# Mutating a nanobody against a DUF2283 domain-containing protein

Our target is a DUF2283 domain-containing protein from Bacillaceae: MIKRIEFNKEVKIGYIQVIKEIKAGMVHETDELKVNPYINLDLDKDNRIIGLEIFRDEANALKNASSKDNFYLKRDNMYSLRLNDNEVASRYSYLGLEFCFSEENHRGFIGFDILDISKYPEKTL

Our starting nanobody, numbered sequentially along its chain, is: QVQLVESGGGLVQAEGSLRLSCLVSGDIFSLATVGWYRQAPGKQREFVARISFPGLISYADSVRGRFTISKDNSKKTLYLQMGSLQPEDTAVYYCRLQSGDNYWGQGTQVTVSS

Computed backbone of the complex, before any changes:
């Protein structure tokens, strides 16, 4: 019963399913995003980022977000998630995603772009 | 304020079983991400199993199919049922709780003899 986006403000934790369904056993490793320690990456056996666990003030980006049928915006050869309308001030690319932040220091998480569509097949998004 | 106390470790023969428990003080237990990590001598602490905040269960490849993580919110207790134990499972096992902050237990030793 896991929604595409989960958020609890009391414990300041949020979760984003990058792929549309994460089944039991799919997460093989959890890493910290190097530039932002409040974003954890759930990785599958092929080093795909399948889930994001977000802590503290960064989790507030998920406060008003909801799961929806058209979760990603498709543009040319990429898929984008934006949790708000803030301007992108910094970016960081890792494992086929490009994380977007509203502040120059990789803080103020606003979403990401899926740049490597061969690594992230559309049918799984 | 949040304290984690592991128990259930010990010496067991290969192919044996153990059940670890982690008692957590604090009402956030049911809402937080909880998990087990382990550290063998001379190695870095490694992920074993987690129940993520939204209820997603995950396992490291090395324990998949042999270990089962579960929790009981009413008892504020996290469990790790370890089966088919091998000497390479020998380590100190740590309970972890993640909310806005990280909390670790003191660890419980598991030793698997051949």
């Amino acid at each position: 019963m896991i929604k595409r986006i989960e958020f609890n403000k009391e414990v300041k934790i949020g979760y984003i399913q990058v792929i549309k369904e994460i089944k039991a056993g799919m997460v093989h490793e959890t890493d910290e995003l190097k530039v932002n320690p409040y974003i954890n990456l759930d990785l599958d056996k092929d080093n795909r980022i399948i889930g994001l666990e977000i802590f503290r003030d960064e989790a507030n980006a998920l406060k008003n977000a909801s799961s929806k049928d058209n979760f990603y915006l498709k543009r040319d050869n990429m898929y984008s998630l934006r949790l708000n309308d803030n301007e992108v001030a910094s970016r960081y690319s890792y494992l086929g995603l490009e994380f977007c932040f509203s502040e120059e220091n990789h803080r103020g998480f606003i979403g990401f772009d899926i740049l490597d569509i061969s690594k992230y097949p559309e049918k799984t998004l | 304020q949040v304290q984690l106390v592991e128990s259930g470790g010990g010496l067991v023969q290969a192919e044996g079983s153990l059940r670890l428990s982690c008692l957590v003080s604090g009402d956030i237990f049911s809402l937080a991400t909880v998990g087990w990590y382990r550290q063998a001598p001379g190695k870095q602490r490694e992920f074993v199993a987690r129940i993520s905040f939204p209820g997603l269960i995950s396992y490291a490849d090395s324990v998949r199919g042999r270990f089962t993580i579960s929790k009981d919110n009413s008892k504020k207790t996290l469990y790790l049922q370890m089966g088919s134990l091998q000497p390479e499972d020998t380590a100190v096992y740590y309970c972890r709780l993640q909310s806005g902050d990280n909390y670790w237990g003191q660890g419980t030793q598991v030793t698997v003899s051949s």

Every structure and outcome here is a computed prediction, with no binding measurement behind it.

## Trial 1: A32Y+R50L

Assuming the binder acquires A32Y+R50L, the predicted complex is far less stable. The model cannot place this variant reliably, so look at what it gives up. Our Arg50, in CDR2, hydrogen-bonds to the target's Thr30 and forms salt bridges with Asp42 and Glu53. Leucine can do neither. That is a plausible cause, though we also put a bulky ring at CDR1 position 32, where alanine only grazes the target's Ile13.

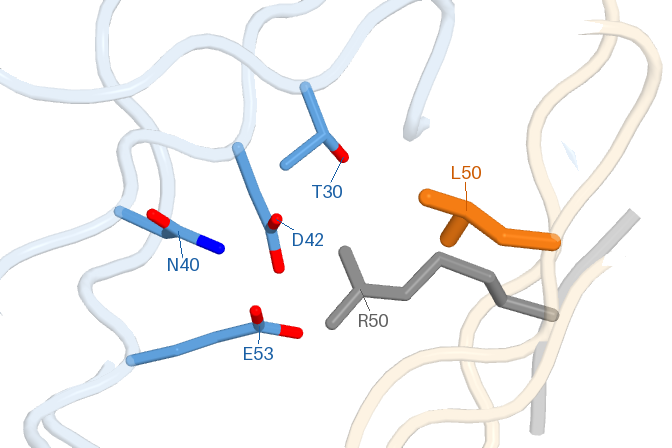
R50L beside target Thr30, Asn40, Asp42 and Glu53, with the old side chain gray, the new one orange and target residues blue. Dashes in these pictures mark polar contacts in a single prediction; a bond that most other predictions lack is treated as absent in the text.

## Trial 2: P54T+L56N

P54T+L56N is predicted to leave the binder far less able to bind, with no trustworthy docked structure. In the starting CDR2, Pro54 rests against the target's Ile2, Glu6 and Tyr15, and Leu56 against Ile2 and Ile22. Both replacements are polar, probably a poor match for this largely oily surface.

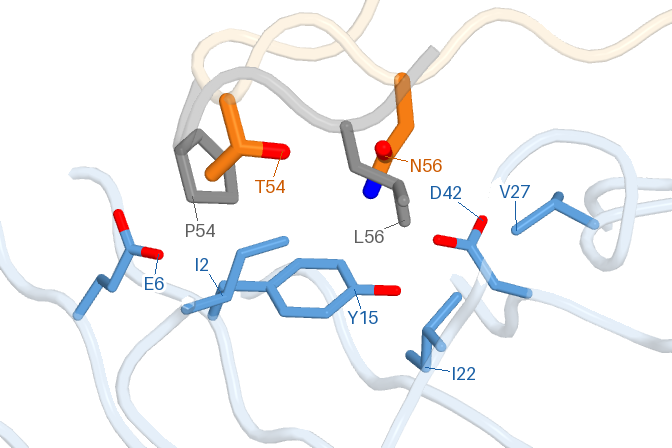
P54T+L56N with target Ile2, Glu6, Tyr15 and Ile22.

## Trial 3: P54T+L56A

With P54T+L56A, predicted affinity drops sharply, and again the model finds no convincing arrangement. Alanine is nonpolar, but probably too short to cover the target's Ile2 and Ile22 as leucine does. Notice that this trial shares Thr54 with the previous one, so the threonine could also account for both results.

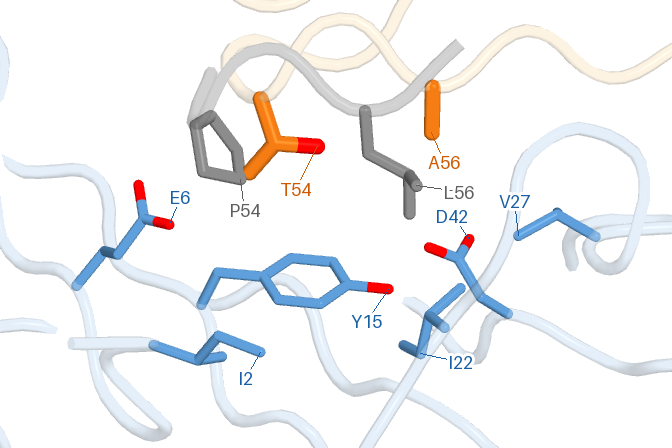
P54T+L56A with target Ile2, Glu6, Tyr15 and Ile22.

## Trial 4: G55M+Q98D

The computed affinity of G55M+Q98D falls far below that of the running best, still our starting design, and its placement is uncertain. Our Gly55 only brushes the target's Ile2, but methionine may strain the CDR2 turn. In CDR3, Gln98 lies against the target's Phe55, and a shorter, charged aspartate may suit that ring poorly.

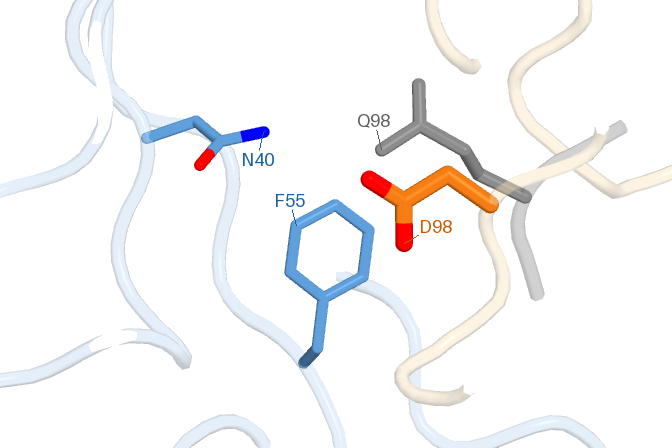
Q98D with target Asn40 and Phe55.

## Trial 5: S58V+N102D

According to the model, S58V+N102D greatly increases binding. Our Ser58 touches the target's Val27, while valine extends along the strand to Glu29 and Thr30. Our framework Phe47 now meets Thr30 too, and Arg50 gains a hydrogen bond to the target's Asn40.

In CDR3, Asn102 has no steady contact, Asp102 just skims the target's Arg56, and our Asp101 loses its salt bridge to that arginine. Valine's broader nonpolar contact looks the likelier benefit, but nothing isolates it. We carry both mutations forward.

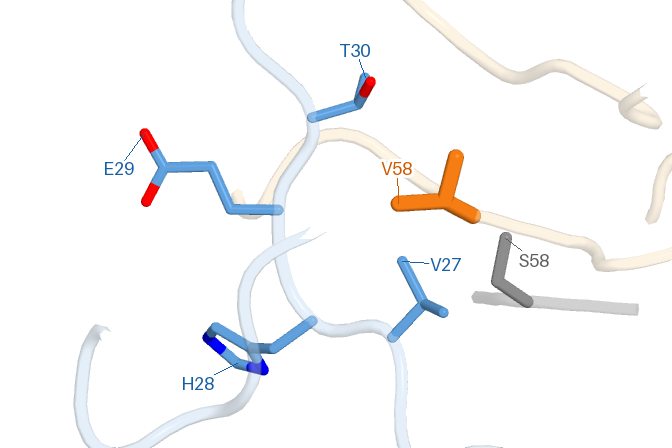
S58V with target Val27, His28, Glu29 and Thr30.

## Trial 6: V58I+G100P

The predicted effect of V58I+G100P is much weaker engagement than the running best. Although larger, our Ile58 touches only the target's Val27. In CDR3, Gly100 makes a backbone-to-backbone hydrogen bond with the target's Val11. Proline still touches Val11, but it has no backbone NH to donate, and that bond disappears. Either loss could matter.

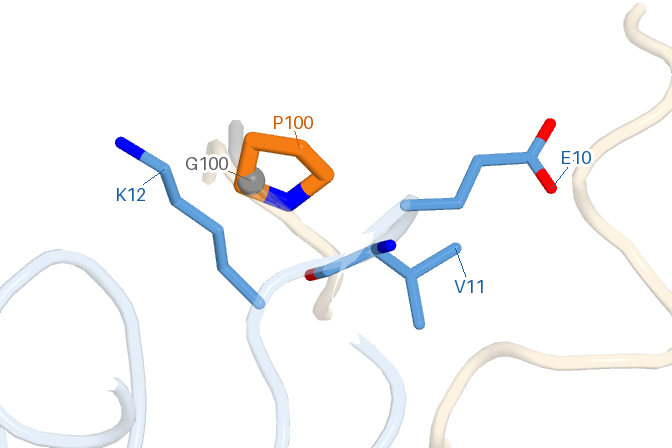
G100P with target Glu10, Val11 and Lys12.

## Trial 7: I28F+G100Q

If the binder takes on I28F+G100Q, the modelled complex is about as stable as before. Our Phe28 keeps isoleucine's contact with the target's Val11 and adds Glu10. Gln100 preserves the backbone bond to Val11 and reaches the target's Lys12. So position 100 can accept a side chain, which suggests that proline's difficulty lies in its backbone. The added contacts bring no net gain, and we keep the running best.

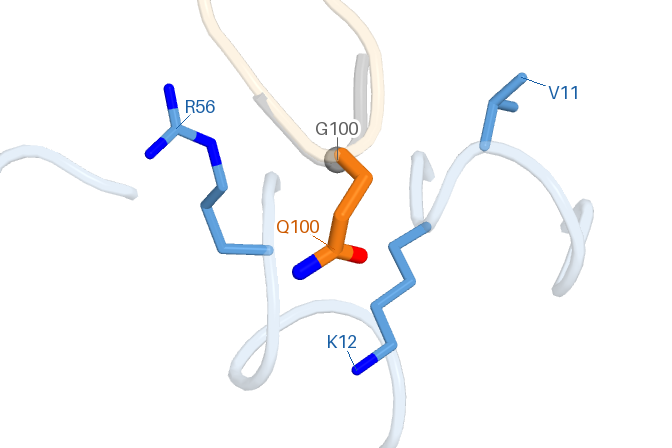
G100Q with target Val11, Lys12 and Arg56.

## Trial 8: F53Y+P54Y

F53Y+P54Y is expected to leave the binder less able to bind. Our Phe53 spreads across the target's Glu6, Phe7, Asn8, Val11, Ile13 and Gly14. Tyr53 hydrogen-bonds to Asn8 but keeps only Val11 and Ile13 of the rest. Tyr54 reaches beyond proline's Ile2 and Tyr15 into that same territory, bonding to the backbone of Asn8 and Ile13. Meanwhile, our Arg50 loses its hydrogen bond to the target's Thr30. Perhaps the two rings compete for space and shift the binder.

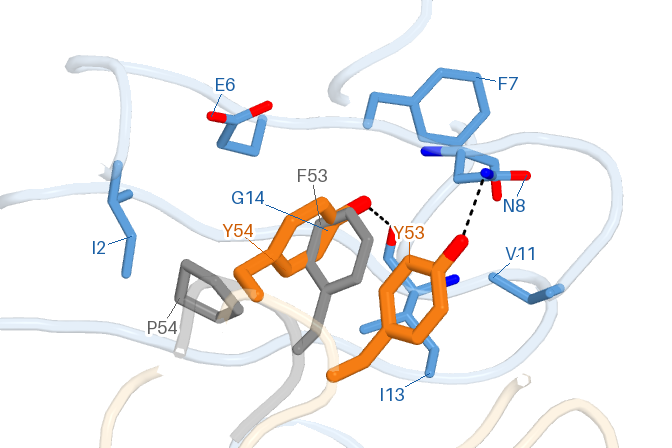
F53Y+P54Y with target Ile2, Glu6, Phe7, Asn8, Val11, Ile13 and Gly14.

## Trial 9: S52Y+S99T

For S52Y+S99T, computed affinity decreases steeply, and no dependable complex emerges. Our Ser52 sits at the edge of contact with the target's Glu53, and Ser99 lies against its Val11. Both replacements add bulk. Crowding is a reasonable guess, particularly from tyrosine, but we have no reliable structure to check.

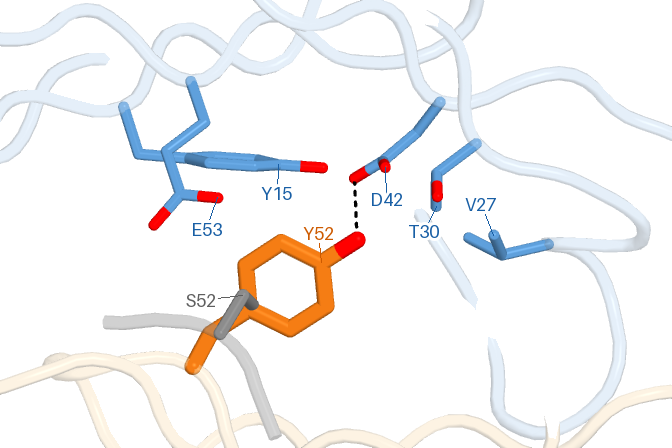
S52Y with target Tyr15, Val27, Thr30, Asp42 and Glu53.

## Trial 10: L31M+S99N

The predicted affinity of L31M+S99N trails the running best by a wide margin. Our Met31 keeps leucine's contact with the target's Val11 and adds Asn8, while Asn99 touches Val11 as serine does. Farther off, our Arg50 loses the target's Asn40 and our Val58 loses Glu29. These modest shifts do not really explain so large a drop.

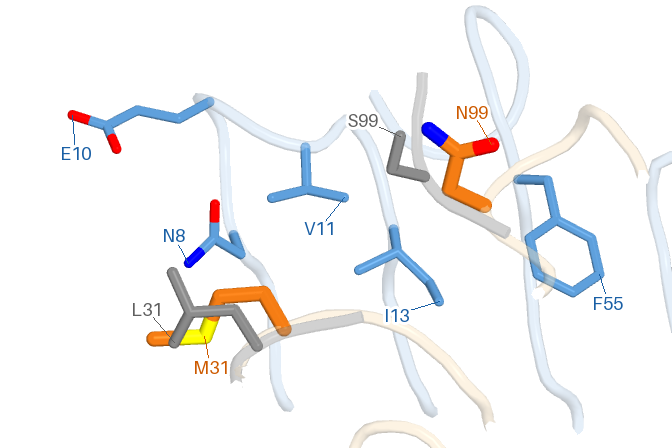
L31M+S99N with target Asn8, Glu10, Val11, Ile13 and Phe55.

## Trial 11: I28V+T33D

In the model, I28V+T33D greatly decreases binding. Our Val28 still touches the target's Val11, as isoleucine does. But our Thr33, in CDR1, hydrogen-bonds to the target's Glu53, and aspartate replaces that bond with a negative charge beside another negative charge. Repulsion is the natural suspect, although the mutations are not tested separately.

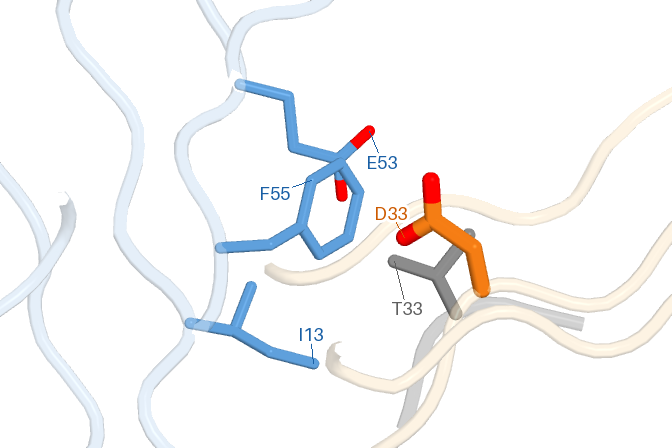
T33D with target Ile13, Glu53 and Phe55.

## Trial 12: L31K+P54V

Give the binder L31K+P54V, and the predicted complex becomes far more stable. Our Lys31 retains leucine's contact with the target's Val11 and adds a salt bridge to Glu10. Val54 keeps Ile2 and Tyr15 and also meets Glu6. Our Phe53 trades the target's Phe7 for Tyr15, and Arg50 trades Asn40 for a salt bridge with Asp42.

Valine is shaped like the threonine we tried earlier but has no hydroxyl, which may suit this patch. We cannot divide the credit, and both mutations join the running best.

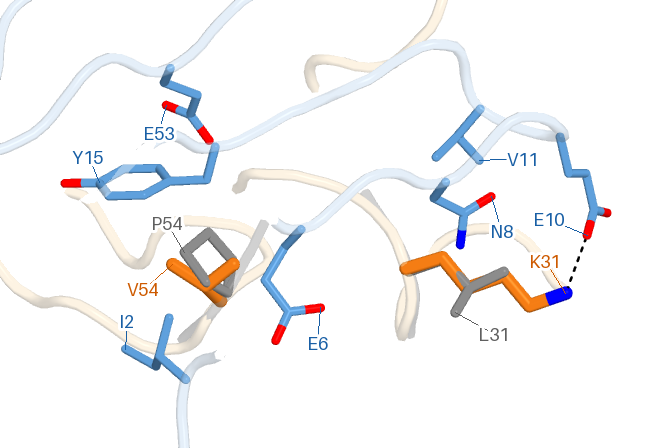
L31K+P54V with target Ile2, Glu6, Glu10, Val11 and Tyr15.

## Trial 13: F53K+L56F

F53K+L56F is predicted to make the binder much less able to bind, and the model cannot settle on a complex. Lysine removes our aromatic ring from the target's Ile13, Gly14 and Tyr15 and brings a charge there. Our Leu56 now nestles among the target's Ile2, Tyr15, Ile22 and Val27, where a rigid phenylalanine may fit badly.

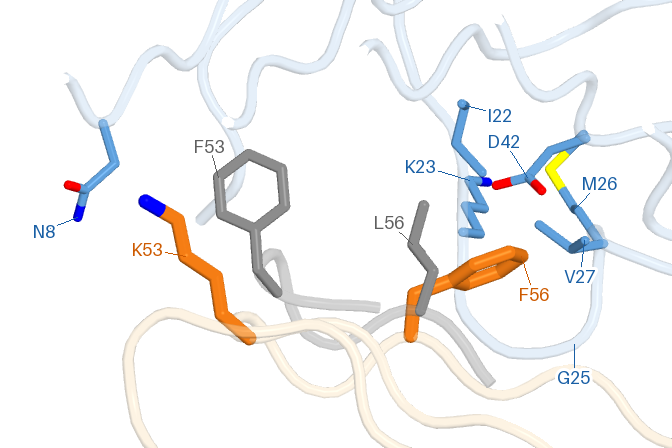
F53K+L56F laid onto the earlier design's pose, with target Asn8, Ile22, Val27 and Asp42.

## Trial 14: T33Y+F53L

Predicted affinity for T33Y+F53L falls a long way, again without a credible placement. Tyrosine is probably too long to reproduce our Thr33's hydrogen bond to the target's Glu53. Leucine keeps our position 53 nonpolar but lacks the flat face that phenylalanine lays over the target's Ile13 and Gly14. Either change could be responsible.

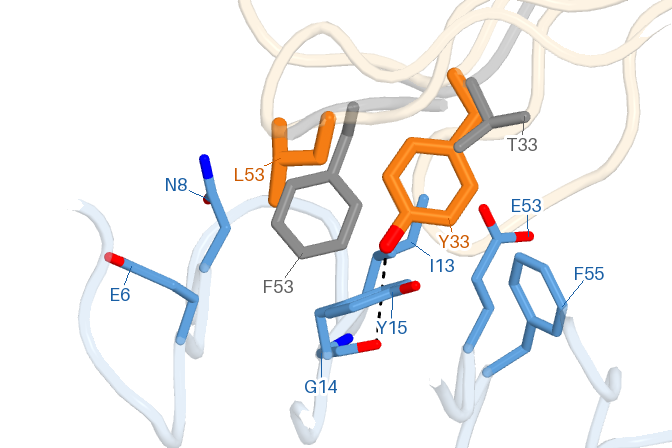
T33Y+F53L with target Ile13, Gly14, Tyr15, Glu53 and Phe55.

## Trial 15: S52A+S99G

The computed affinity of S52A+S99G exceeds that of the running best. Our Ala52, like serine, hardly meets the target's Glu53. Gly99 gives up serine's firmer contact with the target's Val11 and only brushes Val11 and Ile13. Our framework Arg64 gains contact with the target's His28, but the contacts offer little explanation. Smaller residues may let the loops settle, which would fit the losses with larger ones at both positions. We keep both mutations.

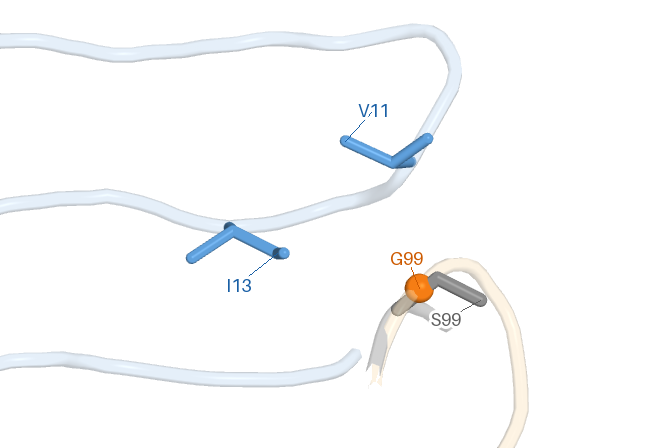
S99G with target Val11 and Ile13.

## Trial 16: K31S+D101N

According to the model, K31S+D101N leaves binding essentially unaffected. Our Ser31 loses the salt bridge to the target's Glu10 and only grazes Asn8, Val11 and Ile13, while our Ile28 loses Val11. Asp101, which has regained its salt bridge to the target's Arg56, becomes an asparagine that hydrogen-bonds there instead. So these salt bridges appear dispensable, a caution against crediting lysine for the earlier gain. The running best stays.

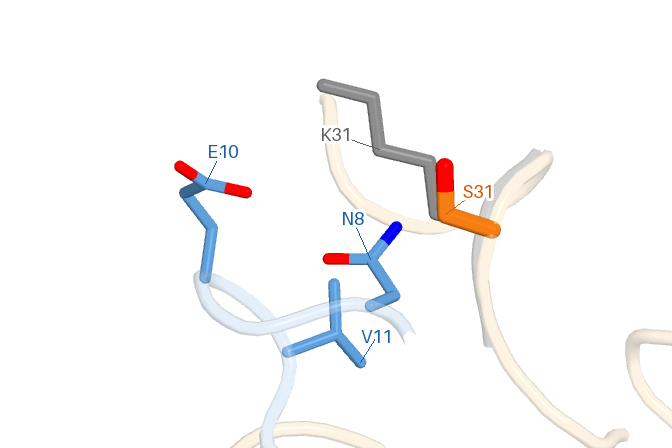
K31S with target Asn8, Glu10 and Val11.

## What this target wants from a binder

The overall best comes from trial 15 and carries L31K+S52A+P54V+S58V+S99G+N102D. It is predicted to bind far better than the start, with a confidently modelled interface.

Its sequence is: QVQLVESGGGLVQAEGSLRLSCLVSGDIFSKATVGWYRQAPGKQREFVARIAFVGLIVYADSVRGRFTISKDNSKKTLYLQMGSLQPEDTAVYYCRLQGGDDYWGQGTQVTVSS

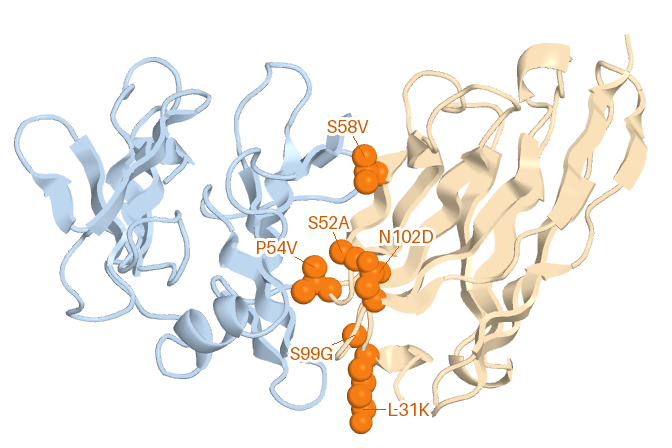
The whole final complex, with the target pale blue, the binder pale orange and side chains that differ from the start as orange spheres.

The predictions favor a well-fitted nonpolar CDR2: Phe53 over the target's Ile13, Gly14 and Tyr15, Val54 and Leu56 around its Ile2 and Tyr15, and Val58 along its Val27 to Thr30. For the target's acidic Asp42 and Glu53, they favor a positive Arg50, with a small hydrogen-bonding Thr33 beside Glu53. The binder's framework Phe47, Asp61 and Arg64 add support at the target's Thr30 and His28.

In CDR3, the favored design keeps Gln98 against the target's Phe55 and a backbone at position 100 that can bond to its Val11. Small residues are favored at binder positions 52 and 99, while 28, 31 and 101 seem more forgiving.

Since mutations always come in pairs, the warnings are inferences. The predictions argue against a negative charge near the target's Glu53, removing the binder's Arg50 or Phe53, polar residues at its positions 54 and 56, extra bulk at 52 or 99, and proline at 100.